# Substitutions in a minibinder against a GNAT family acetyltransferase

The target was an acetyltransferase (GNAT) family protein from Eubacteriales. Its site spanned helices, strands and loops, with aromatic and aliphatic side chains, accessible backbone groups and charges of both signs.

Target sequence: MRERKKEMNVISIKKHPEYKDRAIKYFQSKWASKNSMKVYEDCITNCITTSNPLPQWYLLMDNDNIIGCAGLITNDFISRMDLYPWVCAVYIEKEYRGNAYGSILLEQAKKDAKEGGFPHLYLCTDHIGYYEKYGFQYIGTGYHPWGDNSRIYGITL

Starting minibinder, 78 residues: SLLQEVLSVIESMKDVNSERFQDLARSFKDYAAAADDFKSPQFQEDAAYYLEKFRKLKKRKENGEDLDAFSPFNIQYV

The binder met this site with its second and third helices and its C-terminal loop. Every structure and outcome here was computed, and none was measured. A script chose the substitutions, applying each set to the best design so far, called the reference. Target residues are marked as such; all others belong to the binder.

## Design 1: Glu19Lys

Glu19, in helix 2, formed a salt bridge with target Arg97 and both packed against and hydrogen-bonded to target Tyr91. Lysine here was expected to reduce affinity. It traded those contacts for a hydrogen bond to the backbone of target Lys30, probably because a positive side chain was a poor neighbour for the arginine.

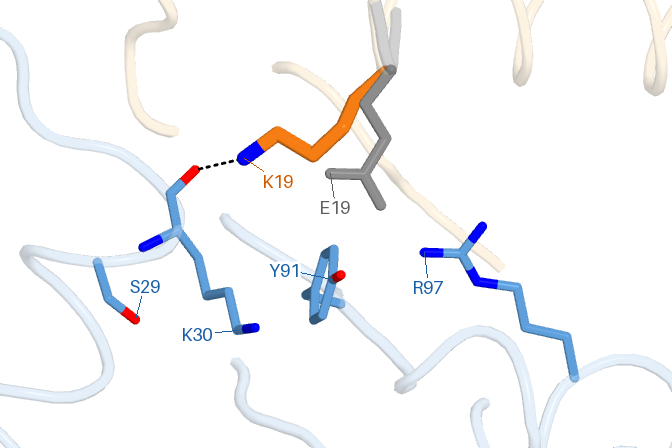
Glu19Lys near target Lys30, Tyr91 and Arg97, with the old side chain gray, the new one orange and target residues blue. Throughout, dashed lines are the polar contacts of just the one model drawn; some don't hold up in repeat predictions, and the text doesn't count them.

## Design 2: Asp46Asn and Phe73Leu

Asp46, in helix 3, rested on target Ile128, while Phe73, in the loop, lay among target Trp31, Tyr40, Trp57, Cys88 and Ala89. The pair was expected to enhance affinity, and this design became the reference. Asn46 kept its contact. Leu73 no longer reached target Trp57 but gained a backbone hydrogen bond with target Ala89. Either that bond or the removal of a charge may have helped.

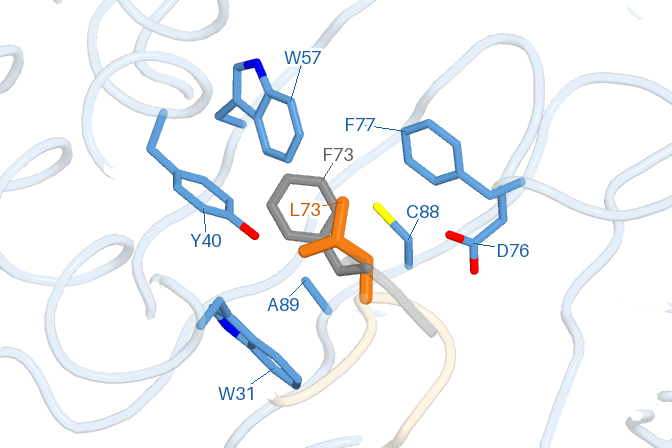
Phe73Leu among target Trp31, Tyr40, Trp57, Cys88 and Ala89.

## Design 3: Gln22Glu and Tyr50Trp

Gln22, in helix 2, hydrogen-bonded to target Lys94. Tyr50, in helix 3, leaned on target Ile128 and bonded to its backbone. These substitutions were expected to reduce affinity greatly. Glu22 made a salt bridge with the lysine, but Trp50 kept only the packing, and Ser27 lost its hydrogen bond to target His127. The lost bonds may have outweighed the new charge pair.

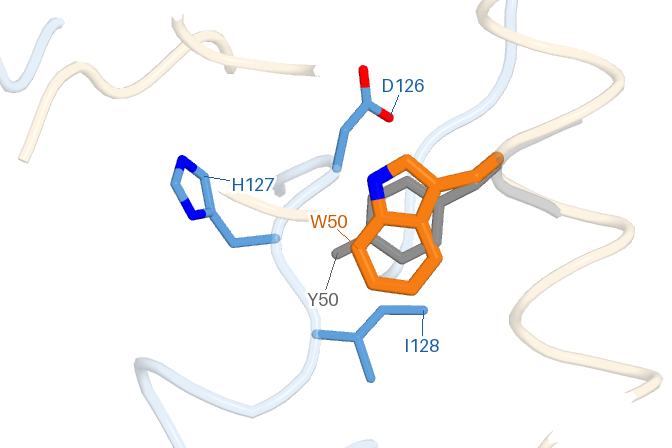
Tyr50Trp beside target Asp126, His127 and Ile128.

## Design 4: Ser71Arg, Leu73Pro, Asn74Ser and Gln76His

In the loop, Ser71 touched target Trp31, and Leu73 met target Trp31, Tyr40, Cys88 and Ala89. Asn74 hydrogen-bonded to target His144 and Ser150, and Gln76 lay against target Val90, Thr125 and Tyr131. Together the changes were expected to enhance affinity, and all were carried forward.

Arg71 added packing and a hydrogen bond to the backbone at target Lys30. Pro73 exchanged its aromatic neighbours for target Phe77 and kept the backbone bond with target Ala89. His76 reached target Leu123 and hydrogen-bonded to target Tyr131, whereas Ser74 made only glancing contacts. Elsewhere, Arg20 paired with target Asp126. Proline may have stiffened the loop usefully, but no substitution could be credited alone.

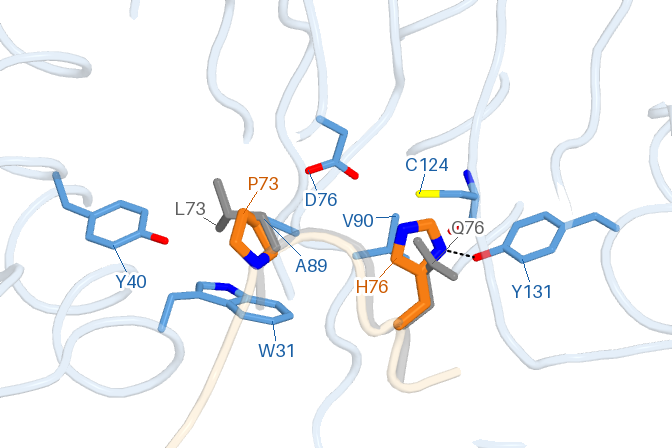
Gln76His and Leu73Pro with target Trp31, Tyr40, Ala89, Val90, Cys124 and Tyr131.

## Design 5: Glu19Tyr, Asn46Thr, Tyr77Phe and Val78Trp

Glu19 engaged target Tyr91 and Arg97, and Asn46 touched target Ile128. At the chain's end, Tyr77 lay against target Trp31, Tyr91 and Arg97, and Val78 against target His127 and Tyr130. A large reduction in affinity was expected. The binder could not be placed reliably, so its new contacts were unknown. Lost charge at position 19 and added bulk at 78 were possible causes.

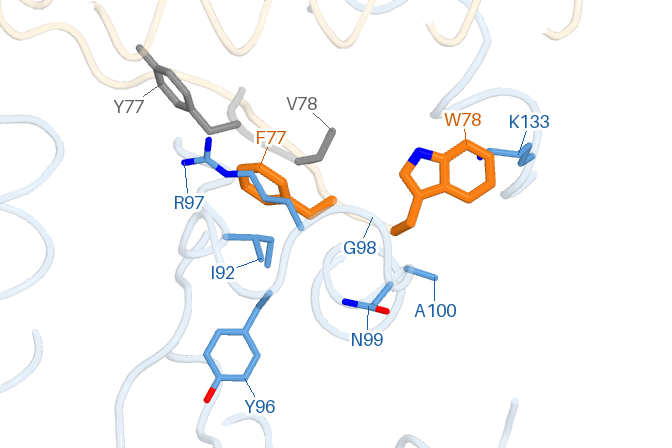
Tyr77Phe and Val78Trp laid onto the earlier design's pose, near target Ile92, Tyr96, Arg97 and Lys133.

## Design 6: Ser27Glu, Phe70Tyr, Pro72Met and Val78Met

Ser27, in helix 2, hydrogen-bonded to target His127. In the loop, Phe70 and Pro72 rested on target Trp146, and Val78 on target His127 and Tyr130. This set was expected to reduce affinity sharply. The binder shifted, Met78 reached target Gly102 and Tyr134, and Glu19 lost its partners. Tyr70 and Met72 stayed on the tryptophan. Glu27 kept the hydrogen bond but sat near target Asp126, suggesting charge repulsion as one factor.

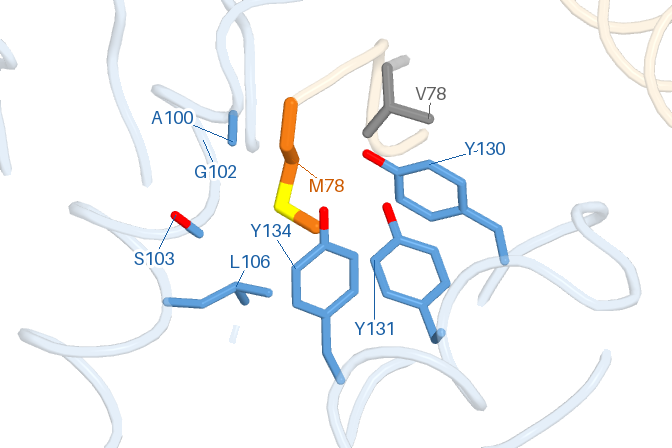
Val78Met near target Ala100, Gly102, Tyr130 and Tyr134, with the old binder laid onto the new pose.

## Design 7: Tyr31Asn, Asn46Leu, Ala69Leu and Ser74Asn

Tyr31, in helix 2, and Asn46 both packed against target Ile128. In the loop, Ala69 grazed target Ser33, and Ser74 sat loosely near target His144. The combination was expected to reduce affinity greatly. Asn31 exchanged packing for a bond to the isoleucine's backbone, Leu46 kept its contact, and Leu69 found no lasting partner. Asn74 regained its hydrogen bonds, but Ser27 lost its bond to target His127. Poorer helix contacts may have dominated.

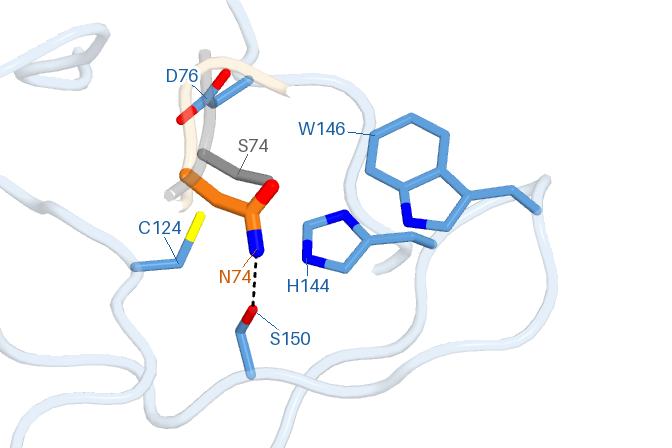
Ser74Asn among target Cys124, His144, Trp146 and Ser150.

## Design 8: Ile75Gln

Ile75, in the loop, only brushed target Trp31 and Val90. Glutamine was expected to enhance affinity and entered the reference. It touched the same residues just as lightly, so the contacts did not explain the gain. A polar side chain may have better suited this lightly engaged position.

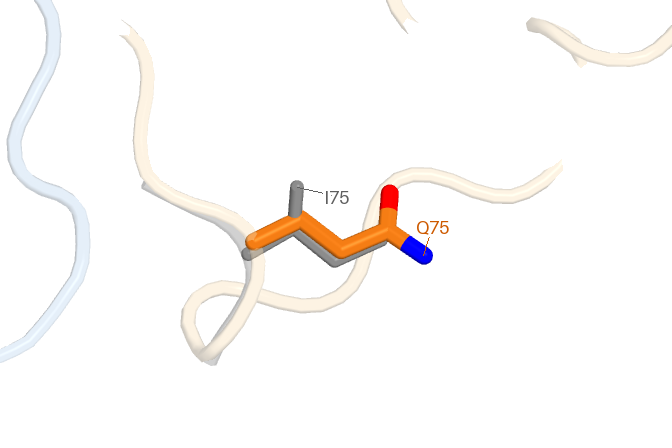
Ile75Gln, with no target residue close enough to be drawn.

## Design 9: Arg26Ser

Arg26, in helix 2, made marginal contact with target Arg97 and Gly98. Serine was expected to leave affinity about the same, and the reference stood. Ser26 had no steady partner, and Tyr77 lost its packing against target Arg97. The long side chain had apparently contributed little.

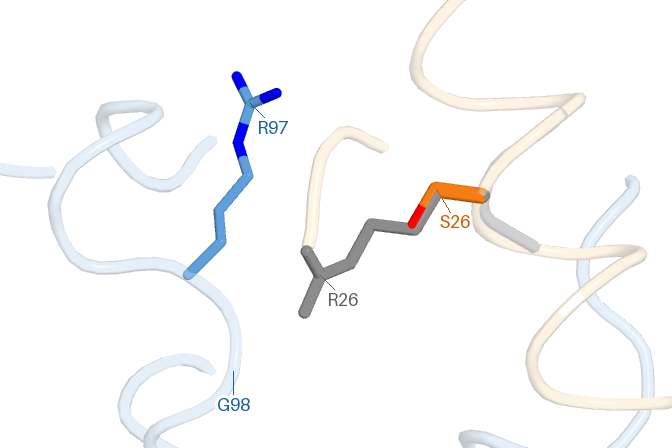
Arg26Ser beside target Arg97 and Gly98.

## Design 10: Lys53Pro

From helix 3, Lys53 formed a salt bridge with target Asp126 and hydrogen-bonded to target Asn149. Reduced affinity was expected with proline, which kept none of these contacts. Their loss was a likely cause, although proline, lacking a backbone amide hydrogen, could also have disturbed the helix.

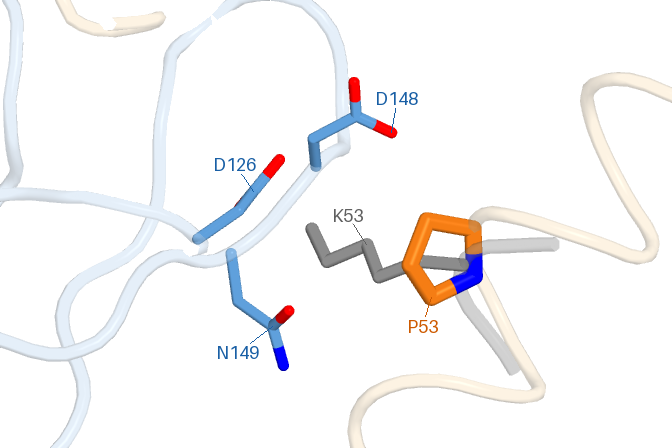
Lys53Pro near target Asp126, Asp148 and Asn149.

## Design 11: Gln22Asp, Asp23His, Asn46Leu and Gln75Ile

In helix 2, Gln22 now only grazed target Lys94, and Asp23 hydrogen-bonded to target His127. Asn46 rested on target Ile128, and Gln75 brushed target Trp31 and Val90. These changes were expected to reduce affinity substantially. Asp22 gained a salt bridge with the lysine, and the other positions kept their partners, while Arg20 switched from target Asp126 to Asp148. The contacts offered no clear cause, but undoing Ile75Gln probably contributed.

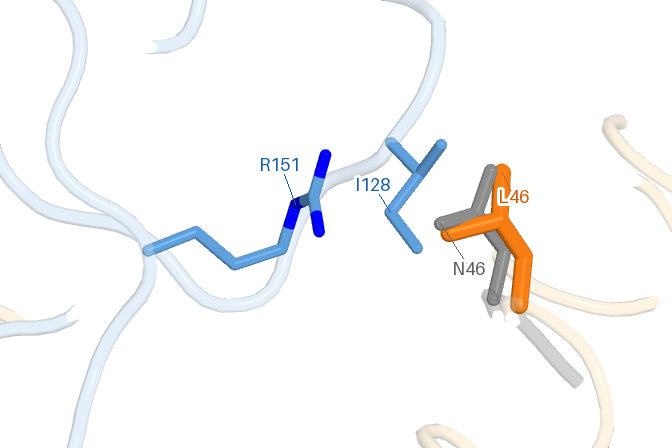
Asn46Leu beside target Ile128 and Arg151.

## Design 12: Lys56His

Lys56, in helix 3, formed a salt bridge with target Asp148. Replacing it with histidine was expected to reduce affinity. His56 made no lasting contact, presumably because a shorter, mostly neutral side chain could not sustain the charge pair.

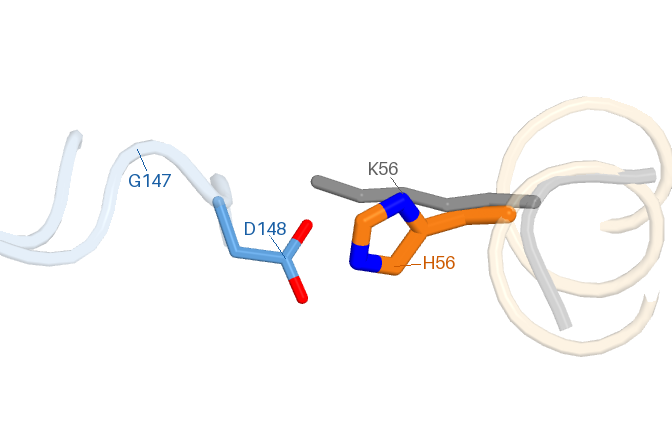
Lys56His near target Gly147 and Asp148.

## Design 13: Asp23Ser, Asn46Asp, Pro72Gly and Pro73Phe

Asp23 bonded to target His127, Asn46 touched target Ile128, Pro72 lay on target Trp146, and Pro73 met target Phe77 and Ala89. The expected effect was reduced affinity. Phe73 packed more widely and Asp46 gained a salt bridge with target Arg151, but Ser23 lost the hydrogen bond and Gly72 left target Trp146. Removing both prolines may also have made the loop too flexible.

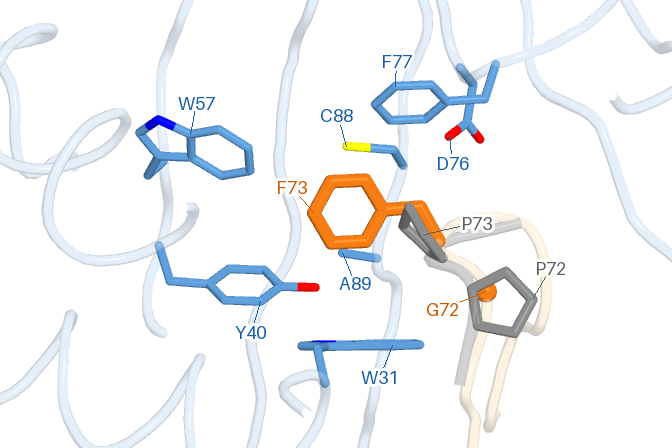
Pro73Phe and Pro72Gly with target Trp31, Tyr40, Trp57, Phe77 and Ala89.

## Design 14: Tyr50Ile and His76Trp

Tyr50 bonded to the backbone of target Ile128. His76 packed against target Val90 and Leu123 and hydrogen-bonded with target Cys124, His127 and Tyr131. The two substitutions were expected to reduce affinity greatly. Ile50 still packed, and Trp76 extended to target Val87 and Leu106, but both positions lost their hydrogen bonds, as did Ser27. Extra hydrophobic contact apparently could not replace them.

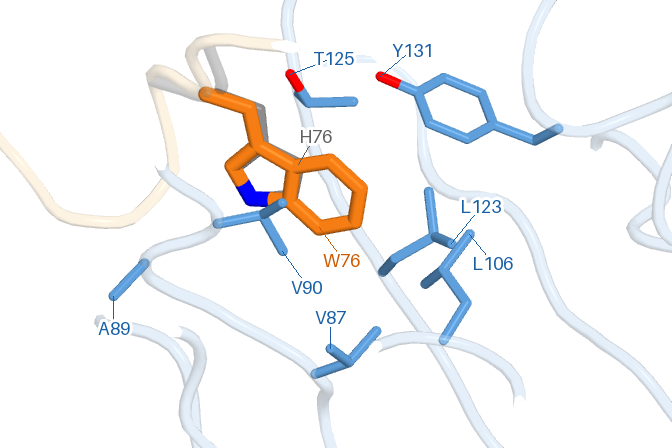
His76Trp among target Val87, Val90, Leu106, Leu123 and Tyr131.

## Design 15: Tyr31Ile and Phe70Lys

Tyr31 lay against target Ile128, and Phe70 against target Trp146. A steep reduction in affinity was expected. Ile31 scarcely reached its partner, and Lys70 had no steady contact. Both aromatic rings may have supplied useful packing, though their contributions were not separated.

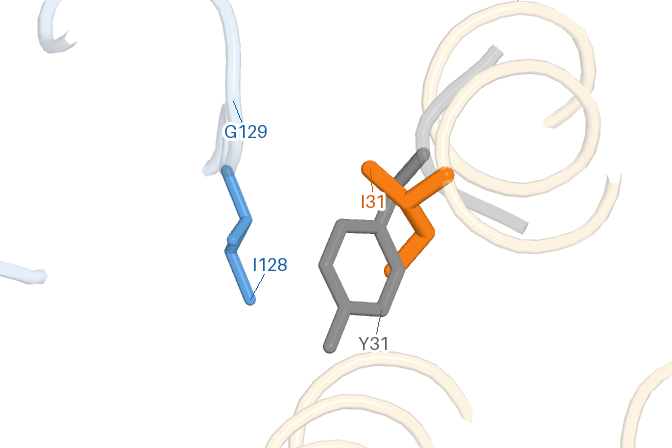
Tyr31Ile beside target Ile128 and Gly129.

## Design 16: His76Asn

His76 sat among target Val90, Leu123 and Tyr131, bonding to the last and to target Cys124 and His127. With asparagine, affinity was expected to be essentially unchanged, so histidine stayed. Asn76 kept the bonds to target Cys124 and His127 and added one to target Thr125. Compared with tryptophan, this suggested that polar contacts mattered more here than size.

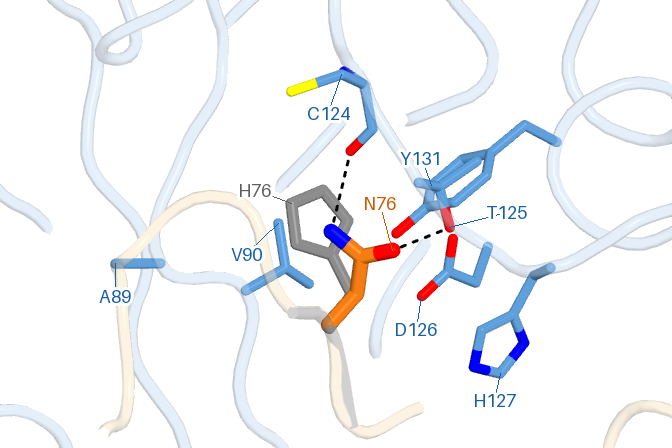
His76Asn with target Val90, Cys124, Thr125, His127 and Tyr131.

## Design 17: Ser27Val and Pro73Leu

Ser27 hydrogen-bonded to target His127, and Pro73 touched target Phe77 and Ala89. This pair was expected to reduce affinity strongly. Leu73 recovered its earlier contacts. Val27 packed against the histidine without bonding to it, and Asp23 turned from that residue to target Arg97. Lost hydrogen bonds, a looser loop or both could have been responsible.

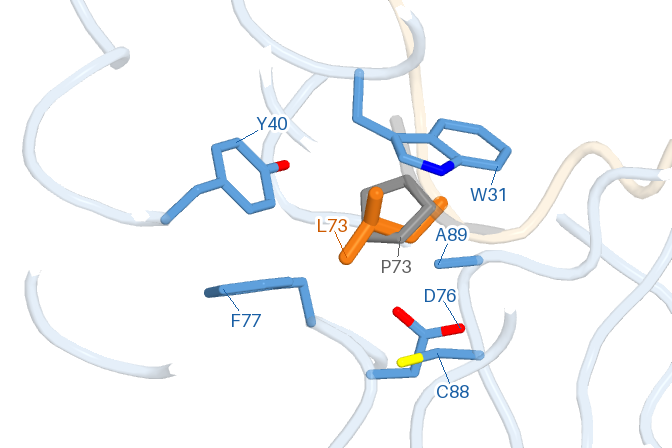
Pro73Leu among target Trp31, Tyr40, Phe77, Cys88 and Ala89.

## Design 18: Arg20His, Asn46Asp, Arg71Ser and Ser74Asn

Arg20, in helix 2, paired with target Asp126, and Asn46 touched target Ile128. Arg71 engaged target Lys30 and Trp31, while Ser74 skimmed target His144 and its surroundings. The substitutions were expected to reduce affinity. Asp46 kept its packing and Asn74 bonded to target His144 and Ser150, but His20 lost the salt bridge and Ser71 no longer reached target Lys30. Losing the arginines may have outweighed the added bonds.

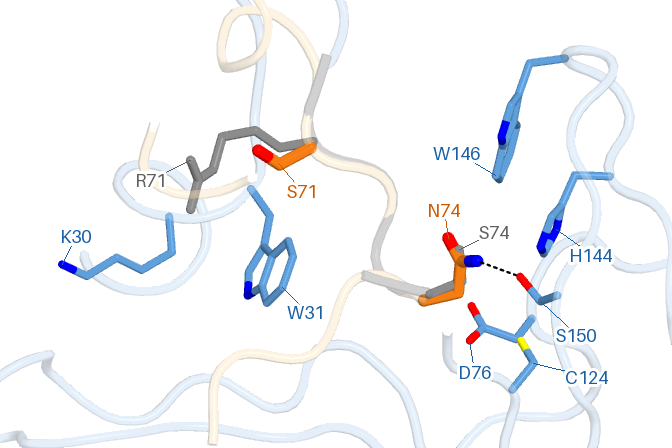
Ser74Asn and Arg71Ser with target Lys30, Trp31, His144 and Ser150.

## The final design

Design 8 was the best overall, with a large expected enhancement in affinity over the start and a confidently predicted interface. It carried Asp46Asn, Ser71Arg, Phe73Pro, Asn74Ser, Ile75Gln and Gln76His.

Final sequence: SLLQEVLSVIESMKDVNSERFQDLARSFKDYAAAADDFKSPQFQENAAYYLEKFRKLKKRKENGEDLDAFRPPSQHYV

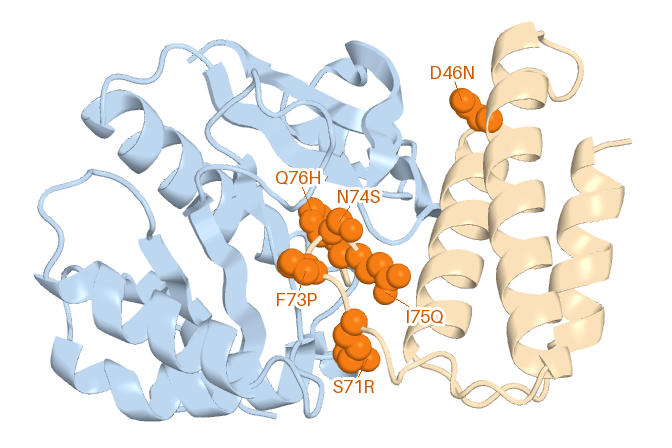
The final complex, with the target pale blue, the binder pale orange and side chains that differ from the start as orange spheres.

## What this target wanted from a binder

On the helices, the predictions favored complementary charges: Glu19 facing target Arg97, Lys53 facing target Asp126 and Lys56 facing target Asp148. Single substitutions supported each. Combined substitutions pointed less directly to Asp23 and a small hydroxyl-bearing residue at 27 for target His127, tyrosines at 31 and 50 around target Ile128, and Phe70 and Pro72 on target Trp146.

In the loop, the predictions favored glutamine over isoleucine at 75 and a compact polar residue, histidine or asparagine, at 76. Arg71, Pro73 and Ser74 were supported only as part of a group. The loop's backbone paired with target Ala89 through Pro73, and with target Val90 and Ile92 through Tyr77.

The changes to avoid, by these predictions, were those that broke the charge pairs, removed the rings around target Ile128 and Trp146, or exchanged hydrogen bonds for hydrophobic bulk. Every design in which position 27 was seen to lose its bond to target His127 had much lower expected affinity, though each carried several substitutions. Added contacts alone were a poor guide, since fuller packing at 73 or 76 and extra bonds at 74 all appeared in designs predicted to bind more weakly.